Client: The target is a hemerythrin HHE cation binding domain-containing protein from Bacteroidota.

Target sequence: MTPKPLKRHKALQPLSREHHHGLLLSWKIRSGFSKNIEIERIKQYADWFFENHLIPHFALEETHIFTILPSDNELVKRALAEHRRLKRLFTNDEDAAKNLHKIEEELEQHIRFEERTLFPEIQKAATEEQLALIAEIHHEEGFVDNVKDEFWR

Starting minibinder: SELAIKNFRRQMEAFADLAMQELGNITEEEAEEFVERATEAFKALLSGEVKDAKELAEAIIKAAGDNKDLADYFRELVLNPDGKPKRWLEQFL

Predicted complex (target, then binder):
Amino acid sequence: MTPKPLKRHKALQPLSREHHHGLLLSWKIRSGFSKNIEIERIKQYADWFFENHLIPHFALEETHIFTILPSDNELVKRALAEHRRLKRLFTNDEDAAKNLHKIEEELEQHIRFEERTLFPEIQKAATEEQLALIAEIHHEEGFVDNVKDEFWR
Amino acid sequence: SELAIKNFRRQMEAFADLAMQELGNITEEEAEEFVERATEAFKALLSGEVKDAKELAEAIIKAAGDNKDLADYFRELVLNPDGKPKRWLEQFL
Repeated sequence: MTPKPLKRHKALQPLSREHHHGLLLSWKIRSGFSKNIEIERIKQYADWFFENHLIPHFALEETHIFTILPSDNELVKRALAEHRRLKRLFTNDEDAAKNLHKIEEELEQHIRFEERTLFPEIQKAATEEQLALIAEIHHEEGFVDNVKDEFWR
Repeated sequence: SELAIKNFRRQMEAFADLAMQELGNITEEEAEEFVERATEAFKALLSGEVKDAKELAEAIIKAAGDNKDLADYFRELVLNPDGKPKRWLEQFL
């Protein structure tokens, strides 16, 4: 008998919805490789996404979400390590093609970890006061994609 | 092609997984049925029966069946508030 999943609290839903854009990045990168798109074009989009979407997303999680659990919590330590790993992959220019392949796999895996494992534990541990603060700090904003070079089309 | 269908299915599986985590009342079986029906909609796009991004978006929403929460979730994912298809969906055309 499969246990009923815990419904995502409204305070956390904007973060979960932002994960859609990360999944789309992974798909855009895969599409670029399948179409033999020049690596620099794929990297330029990935850099834009990293700077304009992913860095702010990670910062909010690290400051207001992960801190709901104790700093020695194993899931929090894993999440922080995966953030550092992803940041290295985006910022290391020495083997862009290799790093882009790893980004498309590892970002998807990280999102799955957060959604299936980490966020449920954070939600269980959070007080109503903490959830109310998160809701005040973060609202889902419309994603404005970079359409200067839609190589995936 | 078989690769295009496989990639589309992979994307729908990922989105359905997020829907399951957010909604809390979607069974694994319901998610699998959604993915199967959405993949059939993509095959209909490849055959020409589904003509554009708006028809594909409508077919994806219909793939949720009678589960209103799942349909609402995907409506928001594939359509803008004004009812026009989201830009990312056009990449399948």

Consultant: All structures and binding outcomes here are computed predictions, not measurements.

Client: What does L23→R do, in the loop after the binder's first helix?

Consultant: Predicted binding stays about the same, so the starting sequence remains the working design. The leucine only grazes target K7, and the arginine sits near the similarly charged target R17. Neither offers much attraction.

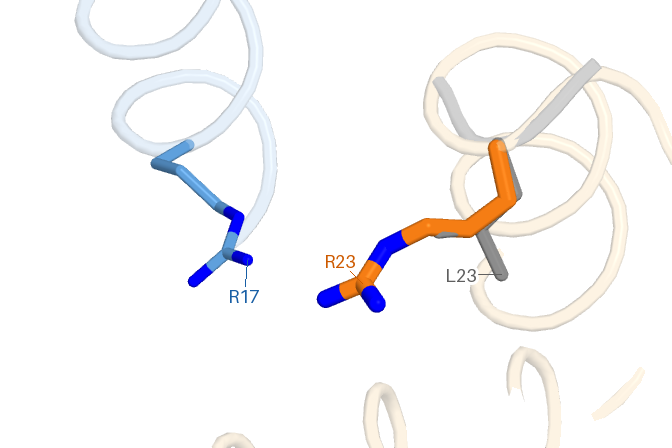
L23→R beside target R17, with the old side chain gray, the new one orange and the target in blue. These views use one predicted model apiece and draw its polar contacts as dashes; the description keeps to bonds found in a majority of the models.

Client: What about K54→Q/F92→E, in the binder's third helix and tail?

Consultant: This mutant is predicted to improve binding and becomes the working design. Position 54 has no steady target contact before or after. Binder F92 rests against target W27, whereas the glutamate just brushes target R153. Elsewhere, binder Q11 gains hydrogen bonds to target R30 and the backbone of target L23, and binder L3 meets target S34, while binder L18 and E22 lose touch with target H20 and Q13, respectively. An acidic tail may suit the nearby arginine, but neither swap can be credited alone.

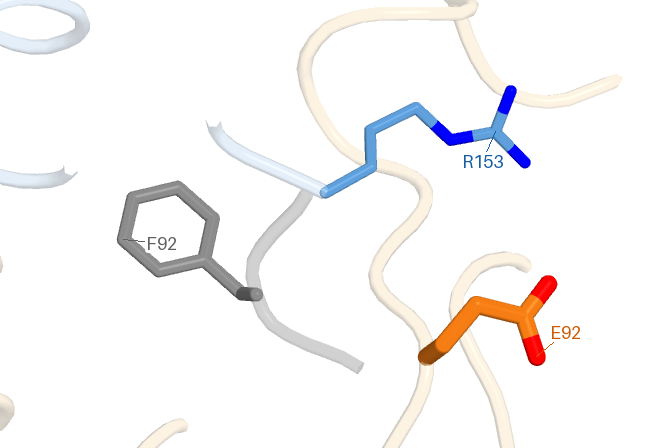
F92→E near target R153, with the old binder laid onto the new pose.

Client: And R10→G, in the binder's first helix?

Consultant: It makes little difference to predicted binding, and the arginine stays. Glycine gives up salt bridges to target E104 and E108, keeping only a faint touch on E108. It also removes a positive charge beside target R30, so lost attraction and relieved repulsion may cancel.

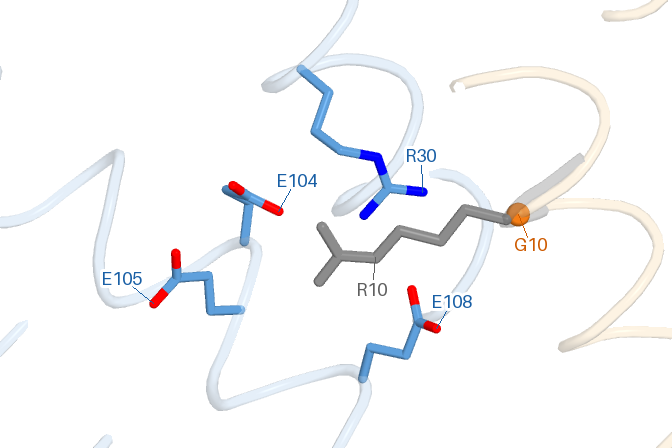
R10→G with target R30, E104, E105 and E108.

Client: How does R87→M fare, in the binder's tail?

Consultant: It is predicted to impair binding and is dropped. Methionine keeps the arginine's contact with target V147 but cannot form its salt bridge to target E150. That pairing seems to outweigh any repulsion between binder R87 and target R153.

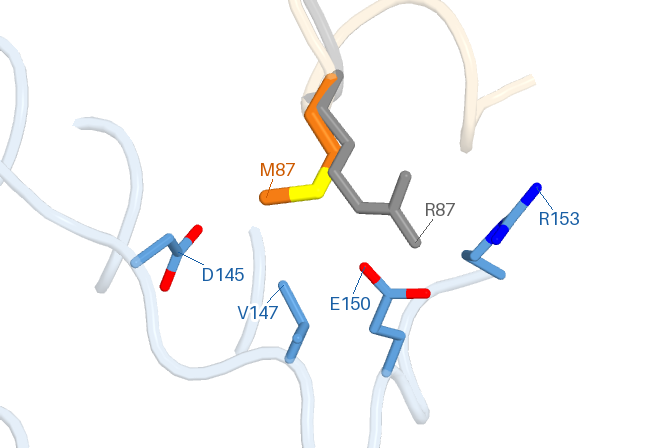
R87→M with target D145, V147, E150 and R153.

Client: Further along the tail, what comes of Q91→I?

Consultant: The swap is predicted to improve binding, so it joins the working design. Glutamine skims target W27 and W152, and isoleucine touches target W27 and R153 just as lightly. Binder D17 also loses close packing against target R112 and R116. These contacts don't explain the gain.

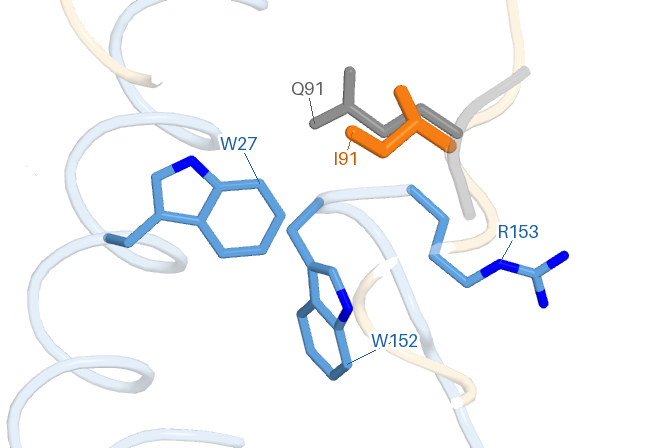
Q91→I with target W27, W152 and R153.

Client: What happens with L18→F, in the binder's first helix?

Consultant: Phenylalanine is predicted to impair binding, so leucine stays. The leucine nestles among target H19, L23, I111 and E115. The ring keeps those neighbors and adds target H20 and R112, while the contacts of binder D17 and E22 shift. Touching more need not mean fitting better: a rigid ring may be too bulky against these target helices.

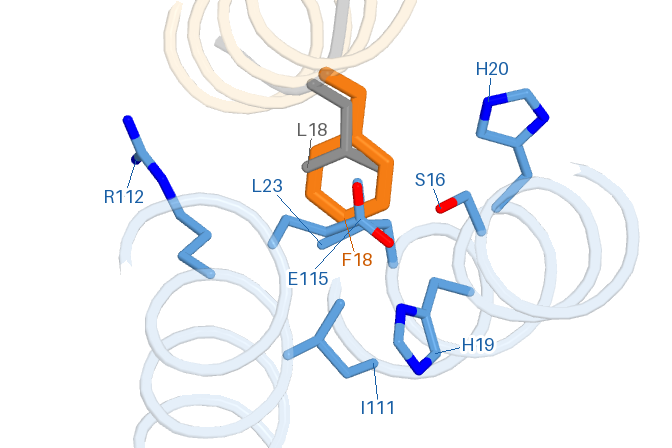
L18→F with target S16, H19, H20, L23, I111, R112 and E115.

Client: Back in the tail, how about R87→Y?

Consultant: Binding is predicted to be impaired, and the mutant is set aside. Tyrosine lies against target V147, E150 and R153, but the salt bridge to E150 is gone. Methionine and tyrosine share that loss, which suggests the positive charge is what counts here.

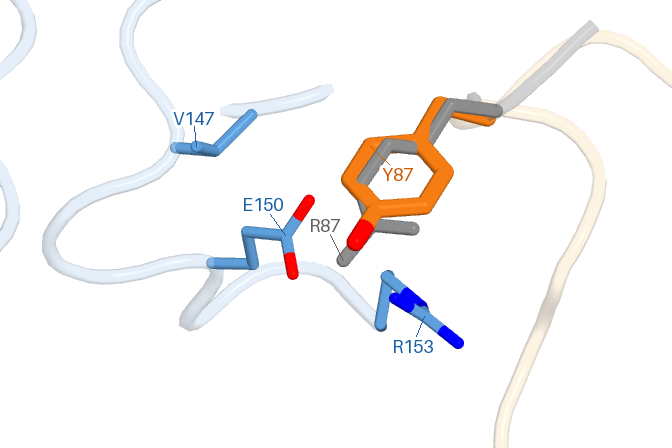
R87→Y with target V147, E150 and R153.

Client: What does F8→L do in the binder's first helix?

Consultant: It leaves predicted binding essentially unchanged and isn't kept. Phenylalanine has no steady target contact here, while leucine reaches target W27. That new nonpolar contact brings no evident benefit.

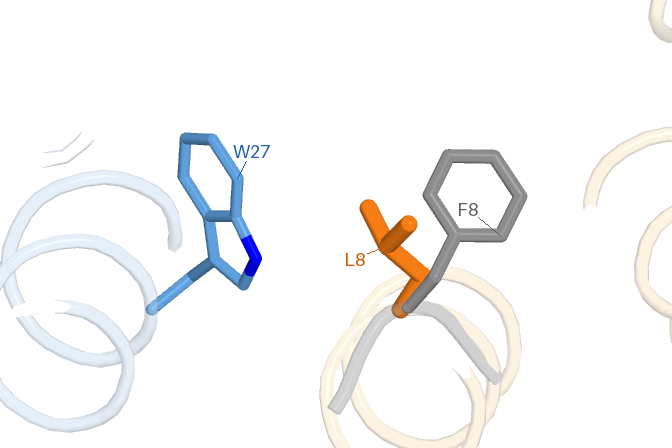
F8→L beside target W27.

Client: And E90→D, in the tail?

Consultant: The prediction is neutral, so glutamate remains. Both acids form a salt bridge and a backbone hydrogen bond with target R153. That arginine ends the target chain and may be mobile enough to accommodate the shorter side chain.

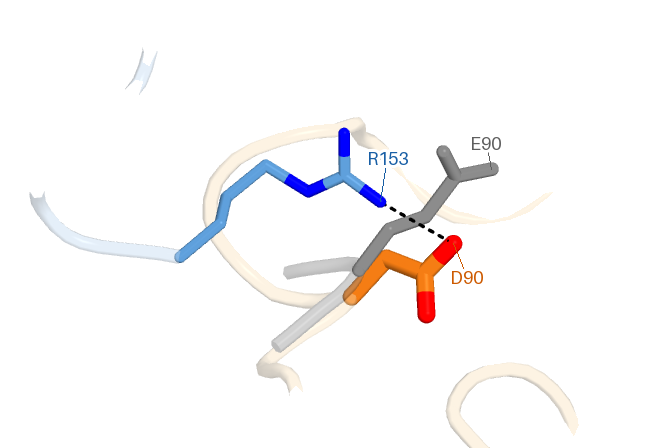
E90→D beside target R153.

Client: What about E22→L/Y73→N, in the binder's first and fourth helices?

Consultant: Together they hardly move predicted binding, and neither is carried forward. Leucine loses the salt bridge to target R17 but also removes a negative charge near target E115, and the backbone hydrogen bond with target R8 survives. Asparagine gives up the tyrosine's hydrogen bond to target H20 and scarcely reaches it, while binder L18 gains contact with that histidine. Losses and gains may balance, though the separate effects are unknown.

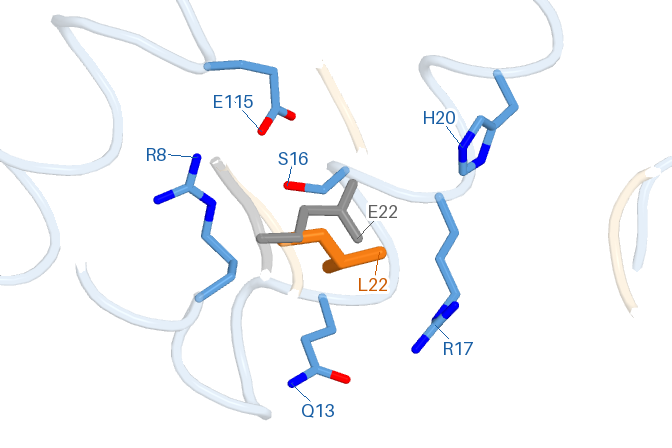
E22→L with target R8, Q13, S16, R17, H20 and E115.

Client: How does L3→K do, near the start of the binder's first helix?

Consultant: Predicted binding holds level, and the working design keeps leucine. Either side chain leans on target S34, so this contact appears indifferent to the added charge.

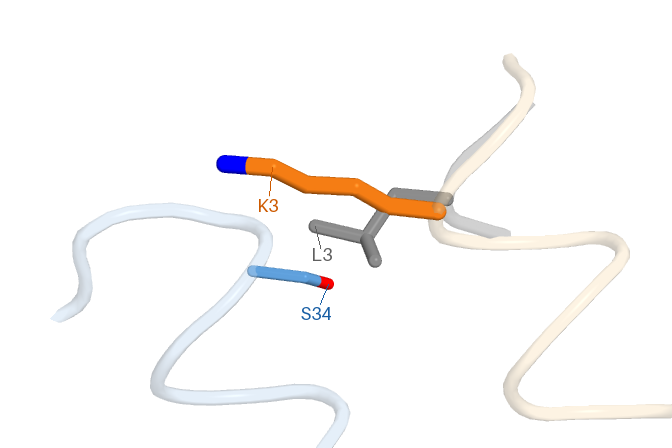
L3→K beside target S34.

Client: And G24→Y, in the loop after that helix?

Consultant: No real change in binding is predicted, so glycine stays. Where glycine has no steady contact at this stage, tyrosine lies along target P5, L6 and K7. Those belong to a loop, and covering a possibly flexible stretch may earn little.

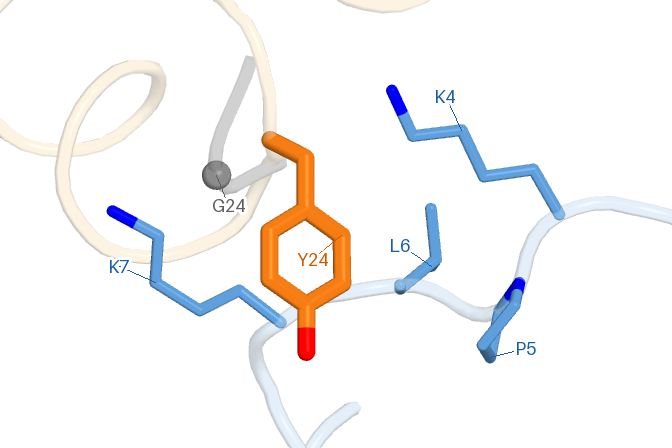
G24→Y with target K4, P5, L6 and K7.

Client: What comes of Q11→L, midway along the binder's first helix?

Consultant: Leucine is predicted to improve binding and enters the working design. Glutamine touches target W27 and hydrogen-bonds to target R30 and the backbone of target L23. Leucine trades those bonds for contact with target L23, L24 and W27, a hydrophobic patch on one helix. A nonpolar side chain probably suits it better, since burying an amide costs its bonds to water. Nearby, binder N7 meets target R30, and binder R10 loses its salt bridge to target E104.

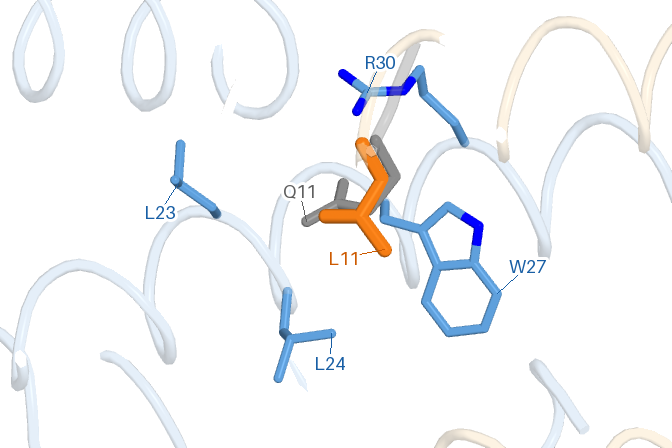
Q11→L with target L23, L24, W27 and R30.

Client: What about L3→Y/E22→K, at opposite ends of the binder's first helix?

Consultant: Predicted binding is much the same, and neither swap is kept. Tyrosine touches target S34 as leucine does. Lysine keeps the backbone bond to target R8 but loses the one to target K7, and puts a like charge beside target R17, which loses its salt bridges to binder E22 and E76. Binder N7 gains hydrogen bonds to target R30 and the backbone of target W27, perhaps compensating.

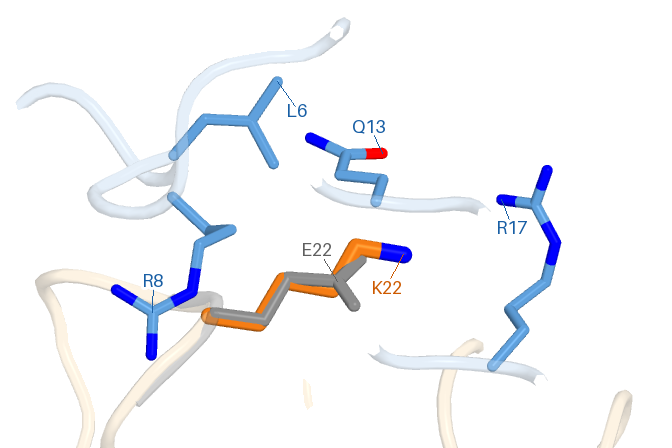
E22→K with target L6, R8, Q13 and R17.

Client: How does F8→V fare, in the same binder helix?

Consultant: It comes out about even in predicted binding, so phenylalanine remains. Valine settles against target W27, which the ring only grazes. Binder I91 also meets that tryptophan, and binder E92 exchanges packing against target R153 for a backbone hydrogen bond to target K35. As with leucine, closer contact from position 8 seems to add little.

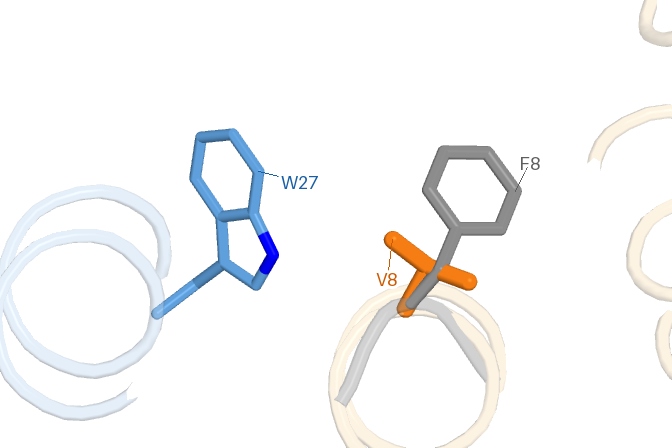
F8→V beside target W27.

Client: And E13→I, also in the first helix?

Consultant: Its predicted effect on binding is negligible, and it isn't adopted. Glutamate only just reaches target R112, and isoleucine has no steady target partner, so this position probably lies outside the main interface.

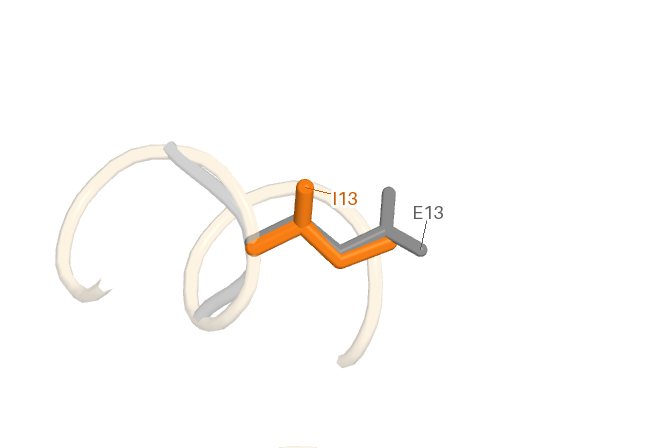
E13→I, with no target residue close enough to be drawn.

Client: Which design is best overall?

Consultant: The working design carrying Q11→L/K54→Q/Q91→I/F92→E. It is predicted to bind far better than the start, and its interface is modelled with confidence.

Final sequence: SELAIKNFRRLMEAFADLAMQELGNITEEEAEEFVERATEAFKALLSGEVKDAQELAEAIIKAAGDNKDLADYFRELVLNPDGKPKRWLEIEL

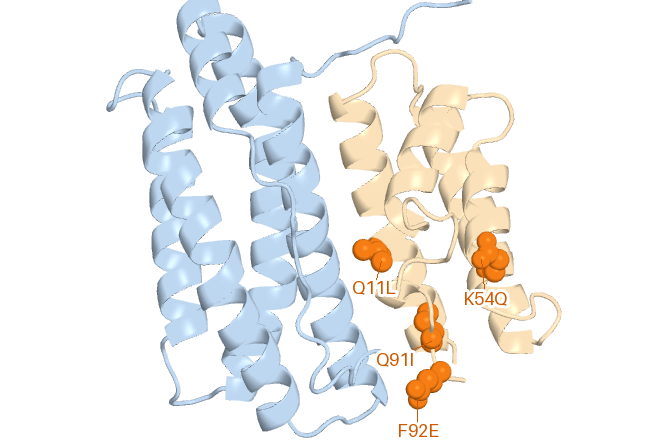
The whole final complex, with the target pale blue, the binder pale orange and side chains that differ from the start as orange spheres.

Client: So what does this target want from a binder?

Consultant: The predictions favor a helix with a nonpolar face, binder L11, A14, F15 and L18, covering target H19, H20, L23, L24, W27 and I111. Leucine is preferred over glutamine at 11 and over phenylalanine at 18. Binder L77 and W88 extend that surface, though they, like A14 and F15, are never varied.

Charges surround this core. Binder D17 pairs with target R112 and R116, and binder E22 and E76 with target R17, although the R17 pairings can be lost in double mutants at little predicted cost. In the tail, the predictions favor arginine at 87 for target E150 and accept either acid at 90 for target R153. They also favor isoleucine at 91, for unclear reasons, and glutamate at 92 together with glutamine at 54.

The swaps to avoid, by these predictions, are a bulky ring at binder position 18 and an uncharged residue at 87. Those tried at binder positions 3, 8, 10, 13, 23 and 24 offer little, even when they add contact.